The target is a helix-turn-helix domain-containing protein from Sphingobium, and the binder is a 93-residue minibinder.

Target sequence: MASNYPNSPGAYPVDTSIAAADAVAPSVSYLQKLILAVLRSVGAYGATGDEIAERLGWERFRVRPRTSELRVLRKIVDSGARRKSQSGIASIVWVLAEHAPKGGDA

Starting binder sequence: QSEIAKLIKEVKKYIARNASSAKEIKLATSFIEAIVLGYKPGDPDAFTVEDFEAMLADPDADDPPEKALKKALKKDPELKKLILKLIKALENQ

Computed backbone of the complex, before any changes:
Amino acid sequence: MASNYPNSPGAYPVDTSIAAADAVAPSVSYLQKLILAVLRSVGAYGATGDEIAERLGWERFRVRPRTSELRVLRKIVDSGARRKSQSGIASIVWVLAEHAPKGGDA
Amino acid sequence: QSEIAKLIKEVKKYIARNASSAKEIKLATSFIEAIVLGYKPGDPDAFTVEDFEAMLADPDADDPPEKALKKALKKDPELKKLILKLIKALENQ
């Protein structure tokens, strides 16, 4: 929905917001920073999108655009682990990039 | 530090005084706890005073924790001052 590609201008109207955002040098929004805060607190154990939503008190749909954005920004990575949510769906366990699995591509 | 712990207690106390329900207390408190949980000195991605101001100014920042916090802030401007003090203390640790 509001998912933006960090270097990809084609899918969103970023050009129309340039004048209002000339003071917005940081590439990470407050929404993304809240997700990073959760992931920092859980360290290498990581968190699924549902676990992030539970800790923030967010609707789970608000989390997915932020984790997508943060993955593209390389601030978080798929740990390779999966955990089932209460719905039973195995979900990606996200970790901060500093906790990435060694090798990166195993 | 103990200053940060005292500020967290004061912020939670003011949230509890100004929130409309136990659910709203939990929601607004969870927002504050999220800011504090991930704070690391020198982290370029740490939540800042500027981020808090951006959240307050954002009409799309209306998920339940943000709504609950904004509602409590309207009732008591002192709560905003306390939250800003807390974030500044985190930045300076």
């Amino acid at each position: 929905m509001a998912s933006n590609y960090p270097n990809s201008p084609g899918a969103y109207p970023v050009d129309t917001s340039i004048a209002a955002a000339d003071a917005v040098a940081p590439s990470v929004s407050y929404l993304q920073k809240l997700i990073l805060a959760v992931l920092r607190s859980v360290g290498a154990y990581g968190a699924t999108g549902d676990e992030i939503a539970e800790r923030l008190g967010w609707e789970r749909f608000r989390v997915r655009p932020r984790t997508s954005e943060l993955r593209v920004l390389r601030k978080i990575v798929d740990s390779g682990a999966r955990r089932k949510s209460q719905s039973g769906i195995a979900s990606i366990v996200w970790v901060l990039a500093e906790h990435a699995p060694k090798g990166g591509d195993a | 530090q103990s200053e940060i712990a005292k500020l967290i207690k004061e912020v939670k106390k003011y949230i509890a005084r100004n929130a409309s329900s136990a659910k709203e207390i939990k929601l607004a408190t969870s927002f504050i706890e999220a800011i504090v949980l991930g704070y690391k000195p020198g982290d370029p991605d740490a939540f800042t005073v500027e981020d808090f101001e951006a959240m307050l100014a954002d009409p799309d920042a209306d998920d339940p924790p943000e709504k609950a916090l904004k509602k409590a802030l309207k009732k008591d401007p002192e709560l905003k001052k306390l939250i800003l003090k807390l974030i500044k203390a985190l930045e300076n640790q």

Everything said here about structure and binding is what a structure prediction model expects, not a measurement, and real binding may differ.

### Step 1: position 34

The mutation is A34->T, in helix 2 of the binder. A34 lies lightly against target L34, A37 and L56, a mostly greasy patch.

The mutant is expected to be a much better binder than the starting design, so T34 is carried forward in the new incumbent. T34 still touches the target only lightly, but it now also reaches target V38 and R55. Elsewhere, binder E66 gains a hydrogen bond to target W58, while binder F47 loses its contact with target Y30. A likely reason is size: threonine is a little larger than alanine and can meet more neighbors.

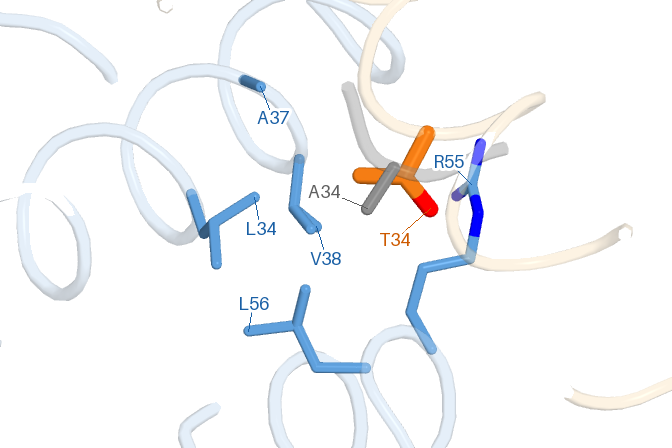
Close-up of A34->T, old side chain gray and new one orange, with target L34, A37, V38, R55 and L56 in blue. In every panel, a dashed line is a polar contact in that particular model; a bond that most other predictions lack is treated as absent in the text.

### Step 2: positions 31, 62, 64 and 65

The mutations are F31->L/D62->G/P64->S/P65->N. In helix 2, F31 rests on target L34. D62, in a loop, has no lasting contact. At the start of helix 4, P64 grazes target G57 and P65 sits against it.

Together, the four are expected to help, and all are kept. L31 now only brushes target L34, and S64 contacts nothing lasting, but the N65 side chain hydrogen-bonds to the backbone of target G57. Binder D60 also forms a salt bridge with target R62, while D63 gives one up. The polar side chain of asparagine can make a hydrogen bond that proline's cannot, which may contribute, though no single mutation can be credited.

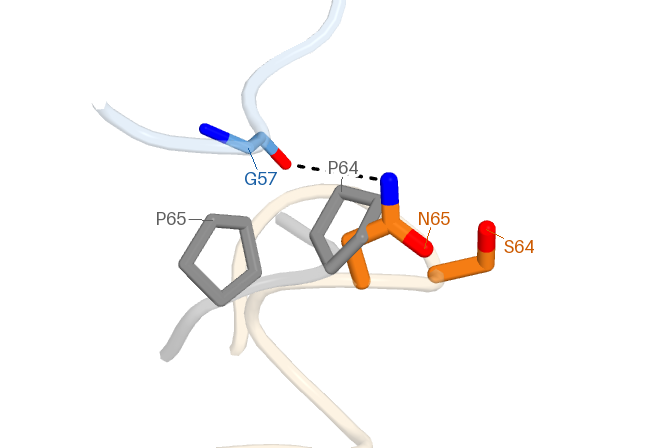
Close-up of P65->N and P64->S, with the old binder laid onto the new pose and target G57 drawn.

### Step 3: position 37

The mutation is L37->V. L37 sits in helix 2, with its side chain against target S41.

The result is a poorer predicted binder, and L37 stays. V37 still meets target S41, so the local contact does not explain the drop. The losses are elsewhere: binder K40 no longer lies along target R40, and binder E66 no longer lies along target R62. Valine is smaller than leucine, and that may loosen the fit.

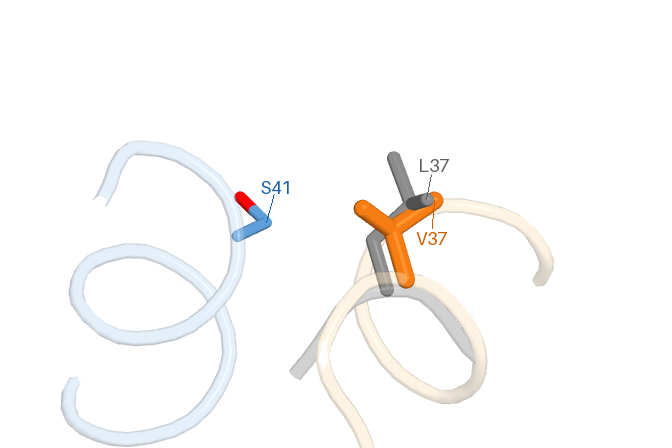
Close-up of L37->V, with the old binder laid onto the new pose and target S41 drawn.

### Step 4: position 37 again

The mutation is L37->I, at the same helix 2 position, where the incumbent's leucine rests on target S41.

This mutation, too, is expected to hurt, and the incumbent is unchanged. I37 keeps the contact with target S41, and no other contact visibly changes. Isoleucine is as greasy as leucine but differently shaped. Shape may therefore matter here, but the contacts themselves give no explanation.

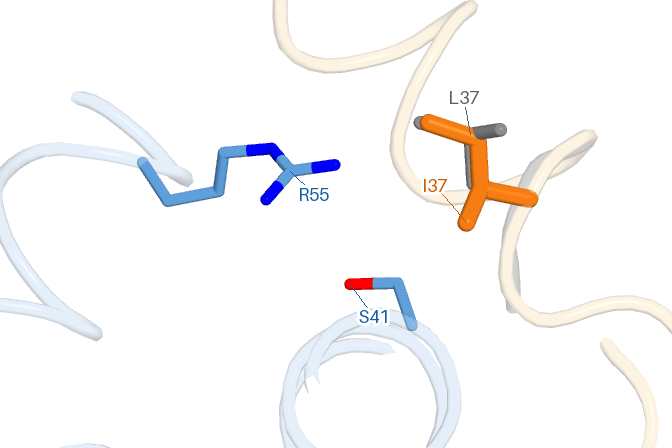
Close-up of L37->I, with target S41 and R55 drawn.

### Step 5: positions 30, 31, 38 and 40

The mutations are S30->W/L31->I/G38->A/K40->V. In helix 2, S30 brushes target R55, L31 brushes target L34, and G38 lies near target A37, R40 and S41. In the loop that follows, K40 lies along target R40, despite the like charge, and forms a salt bridge with target E98.

The combination makes a much poorer predicted binder, and none of it is kept. The binder now sits differently on the target: W30 lies against target V24, I31 has no lasting contact, A38 grazes target S68, and V40 grazes target G10. Uncharged valine cannot replace lysine's salt bridge, which may be part of the cost, but the four effects cannot be separated.

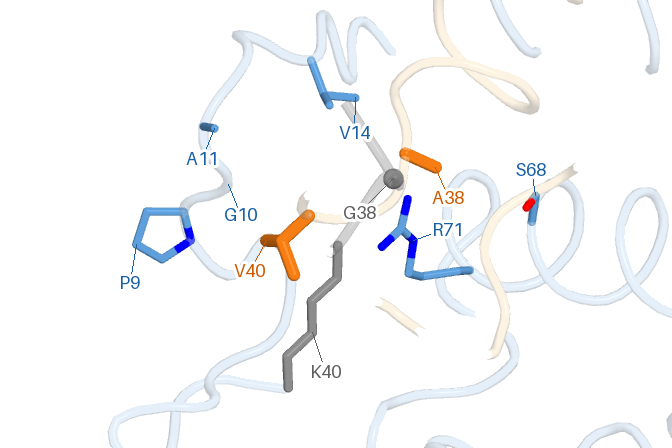
Close-up of K40->V and G38->A, with the old binder laid onto the new pose and target P9, G10, A11, V14, S68 and R71 drawn.

### Step 6: position 58

The mutation is D58->S. D58 is a loop residue that rests on target Y30 and hydrogen-bonds to it.

Predicted binding is about the same, and the incumbent keeps D58. S58 holds both the contact and the hydrogen bond with target Y30. Farther away, contacts are traded: binder L27 gains target G57, while D60 loses its salt bridge with target R62. Serine is smaller and uncharged but still able to hydrogen-bond, which may be why so little changes.

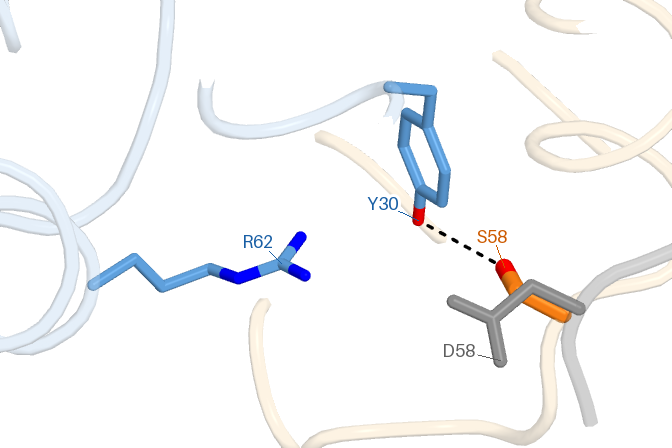
Close-up of D58->S, with target Y30 and R62 drawn.

### Step 7: positions 37, 46, 47 and 55

The mutations are L37->V/A46->Q/F47->Y/M55->A. L37 touches target S41. In the loop, the backbone of A46 hydrogen-bonds to target K33, and F47 lies on target L34. In helix 3, M55 covers target Y30.

The group is expected to hurt, and the incumbent stands. Each position keeps its earlier contact, and Q46 even adds a hydrogen bond to target R40. Binder D60 loses its salt bridge with target R62, however, and E66 loses its contact with target W58. L37->V also hurts by itself, so it may account for part of the result; the share of the others is unknown.

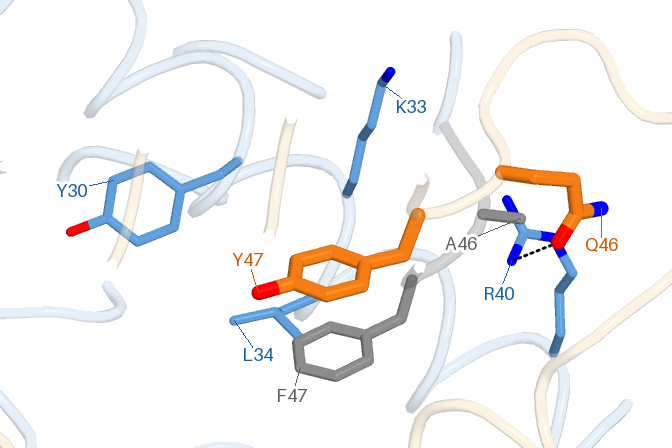
Close-up of F47->Y and A46->Q, with target Y30, K33, L34 and R40 drawn.

### Step 8: positions 37, 58 and 88

The mutations are L37->N/D58->A/K88->E. L37 rests on target S41, D58 touches and hydrogen-bonds to target Y30, and K88, in helix 5, has no lasting contact.

This is a better predicted binder, and all three mutations join the incumbent. N37 only grazes target S41, A58 keeps its contact with target Y30 but not the hydrogen bond, and E88 remains without a contact. Binder L27 now rests on target G57, L31 on target L34, and T34 on target L56. A polar residue may suit the neighborhood of target S41, but the gain belongs to the group.

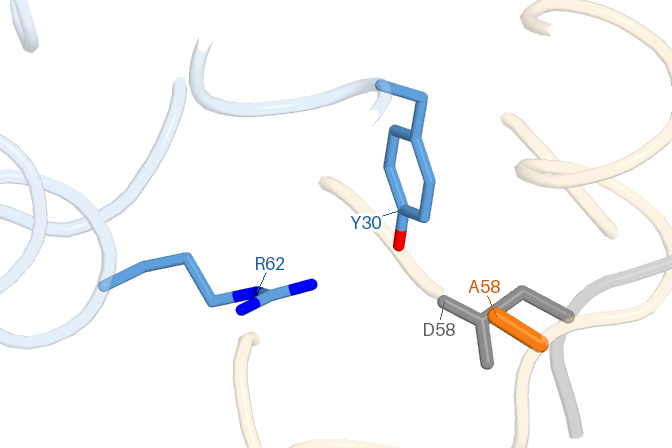
Close-up of D58->A, with target Y30 and R62 drawn.

### Step 9: positions 37, 45 and 69

The mutations are N37->S/D45->N/L69->A. N37 grazes target S41. The loop residue D45 lies against target L36 and K75 and forms a salt bridge with K75. In helix 4, L69 covers target W58.

Predicted binding becomes much poorer, and the incumbent stays. S37 lightly touches target S41 and R55, N45 keeps only target L36, and A69 reaches nothing lasting. Neutral asparagine cannot form the salt bridge with K75, and alanine is much shorter than leucine. Either loss could matter, and this step cannot say which matters more.

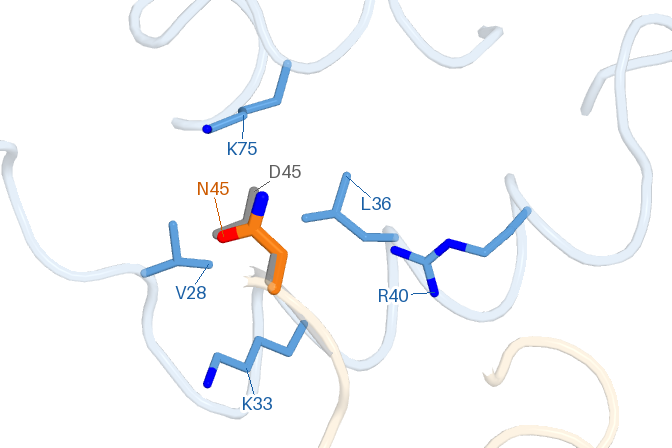
Close-up of D45->N, with target V28, K33, L36, R40 and K75 drawn.

### Step 10: position 66

The mutation is E66->V. E66, in helix 4, hydrogen-bonds to target Y30, lies on target W58, and forms a salt bridge with target R62.

The change is expected to hurt, so E66 remains. V66 still rests on target W58 and R62, but the hydrogen bond and salt bridge are gone. Binder M55 and D63 also lose their contacts with target W58. The likely reason is that valine's greasy side chain offers neither charge nor hydrogen bonding.

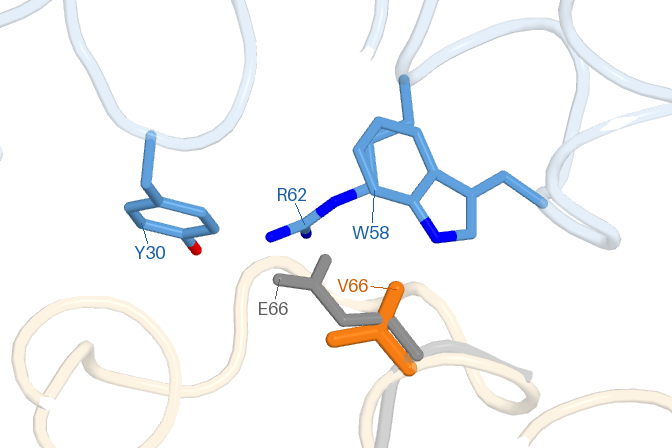
Close-up of E66->V, with target Y30, W58 and R62 drawn.

### Step 11: position 51

The mutation is D51->M. D51, in helix 3, lies against target Y30 and K33 and pairs its negative charge with K33.

The mutant is a poorer predicted binder, and D51 stays. M51 covers more of the target, touching S29, Y30 and K33, but has no charge to offer K33. Binder D45 picks up a salt bridge with K33, apparently without making up the difference. Here, charge seems to count for more than added greasy contact.

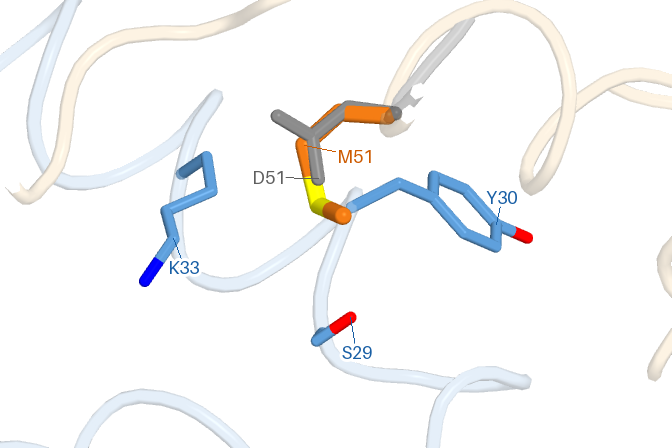
Close-up of D51->M, with target S29, Y30 and K33 drawn.

### Step 12: positions 27, 34, 35 and 44

The mutations are L27->F/T34->I/I35->L/P44->Y. In helix 2, L27 rests on target G57, T34 on target L34, A37 and L56, and I35 brushes target L34. P44, in the loop, brushes target K33.

Together they are expected to hurt badly, and the incumbent is unchanged. F27 loses target G57. I34 holds target A37, V38 and L56 but not L34, while L35 and Y44 still only brush their old partners. Binder L31 and M55 also lose contacts. The bulkier side chains may fit less well, but no one mutation can be blamed.

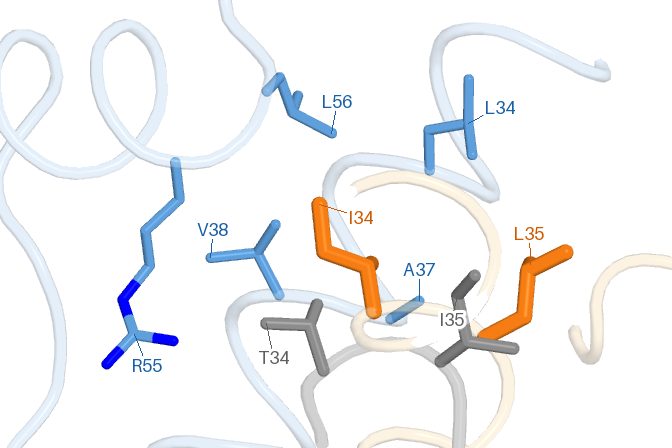
Close-up of T34->I and I35->L, with target L34, A37, V38, R55 and L56 drawn.

### Step 13: position 63

The mutation is D63->N. D63 is a loop residue touching target W58, E59 and R62. Its side chain hydrogen-bonds to the backbone of E59, although its charge also lies near E59's like charge.

N63 gives a poorer predicted binder, and D63 is retained. The new residue only grazes the same three target residues, and the hydrogen bond is lost. Removing the negative charge eases the repulsion from E59 but also weakens the attraction to positive R62, which may be the greater effect.

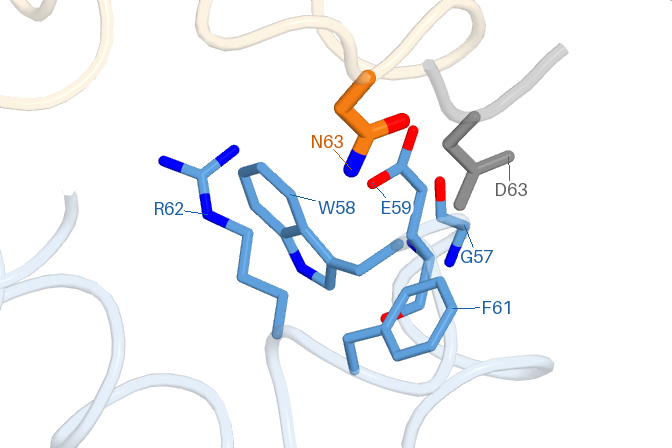
Close-up of D63->N, with target G57, W58, E59, F61 and R62 drawn.

### Step 14: positions 45, 55, 63 and 66

The mutations are D45->L/M55->F/D63->E/E66->D. D45 pairs with target K75, M55 lies on target Y30 and W58, D63 holds the backbone of target E59, and E66 engages target Y30, W58 and R62.

The set is expected to be a much poorer binder, and nothing is kept. L45 touches target V28, L36 and K75 without a salt bridge, and F55 keeps only target Y30. E63 retains its hydrogen bond and gains a salt bridge with target R62. D66 keeps its own salt bridge with R62 but loses Y30 and W58, perhaps because aspartate is shorter. The individual costs remain mixed together.

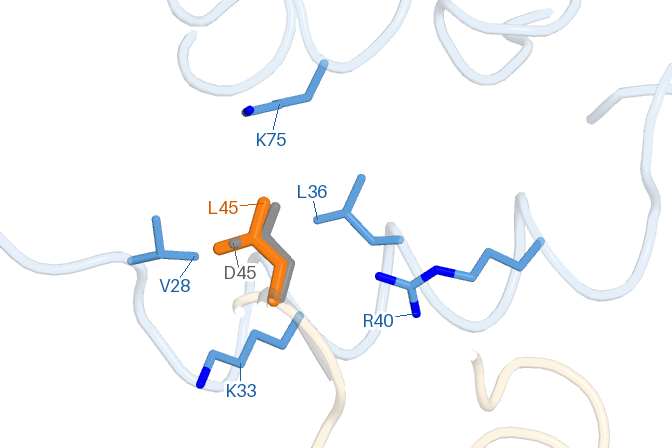
Close-up of D45->L, with target V28, K33, L36, R40 and K75 drawn.

### Step 15: positions 34, 40 and 63

The mutations are T34->K/K40->Y/D63->E. T34 lies among target L34, A37 and L56, K40 pairs with target E98, and D63 hydrogen-bonds to the backbone of target E59.

Predicted binding drops sharply, and the incumbent holds. The binder adopts a different placement: K34 pairs with target E69, Y40 has no lasting contact, and E63 pairs with target R66. Lysine's charge may be a poor match for the greasy patch around position 34, but the three mutations cannot be told apart.

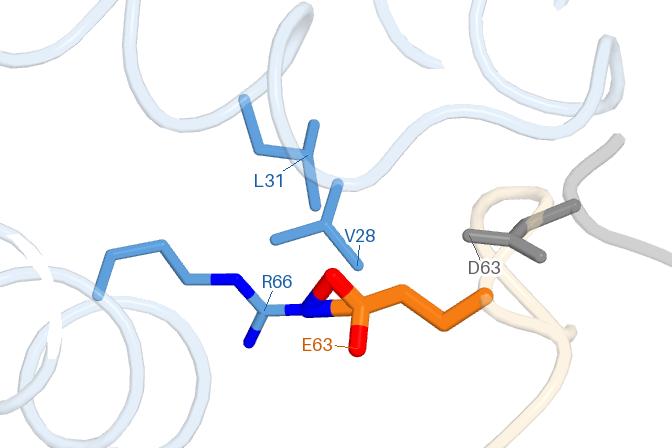
Close-up of D63->E, with the old binder laid onto the new pose and target V28, L31 and R66 drawn.

### Step 16: positions 20, 27, 66 and 83

The mutations are S20->A/L27->R/E66->R/I83->V. S20, in a loop, and I83, in helix 5, have no lasting contact. L27 rests on target G57, and E66 engages target Y30, W58 and R62.

The outcome is roughly level, so the incumbent remains. A20, R27 and V83 have no lasting contact, and R66 merely grazes target Y30. New hydrogen bonds appear elsewhere, including one from the D63 side chain to target W58. These may offset the lost salt bridge, but the contacts do not settle why the result is even.

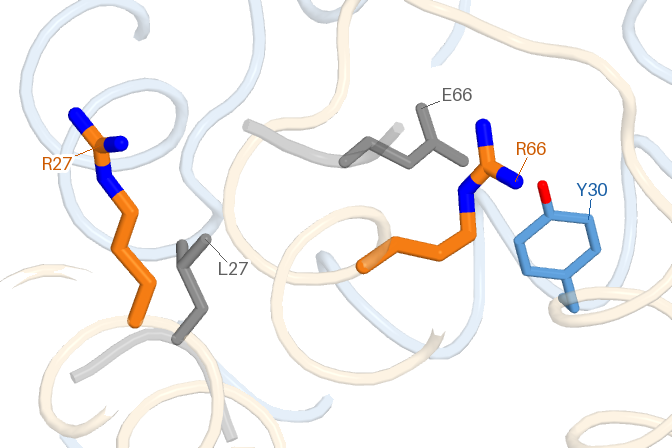
Close-up of E66->R and L27->R, with the old binder laid onto the new pose and target Y30 drawn.

### The final design

The best design is the incumbent from step 8, carrying A34->T, F31->L, D62->G, P64->S, P65->N, L37->N, D58->A and K88->E. It is expected to bind much better than the starting design.

Final binder sequence: QSEIAKLIKEVKKYIARNASSAKEIKLATSLIETIVNGYKPGDPDAFTVEDFEAMLAAPDAGDSNEKALKKALKKDPELKKLILKLIEALENQ

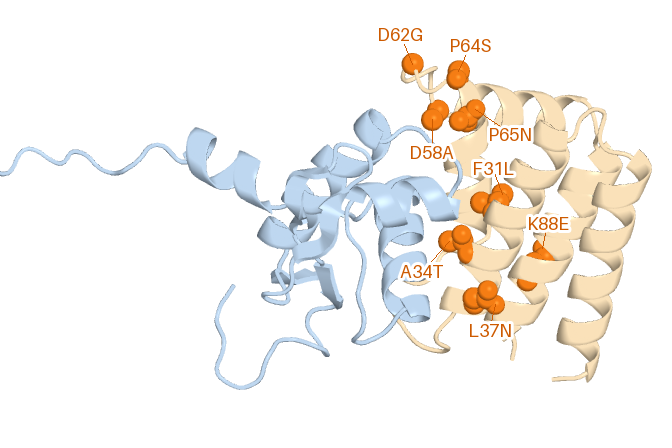
The whole final complex, target pale blue and binder pale orange, with the side chains that differ from the start as orange spheres.

### What this target wants from a binder

The predictions favor a binder that joins modest greasy contacts to well-placed charges. Around target Y30, L34 and W58, the greasy work falls to L27, L31, F47, M55 and L69. Position 34 favors small threonine; isoleucine and lysine appear only in groups that do much worse.

Negative charge is favored at D51, facing target K33, and at D63, near target R62: single mutations to neutral residues hurt at both. D45, facing target K75, looks similar, but its replacements were never tested alone. K40 pairs with target E98, and both of its replacements come in poor groups. E66 is better than valine, yet arginine appears in a group that breaks even, so the need for charge there is less certain. N65 offers a useful hydrogen bond to the backbone of target G57.

Position 37 disfavors valine and isoleucine in place of leucine, while asparagine arrives with a group that helps. Position 58 is forgiving. Above all, the predictions advise against trading a paired charge for greasy bulk, even when the new side chain touches more of the target.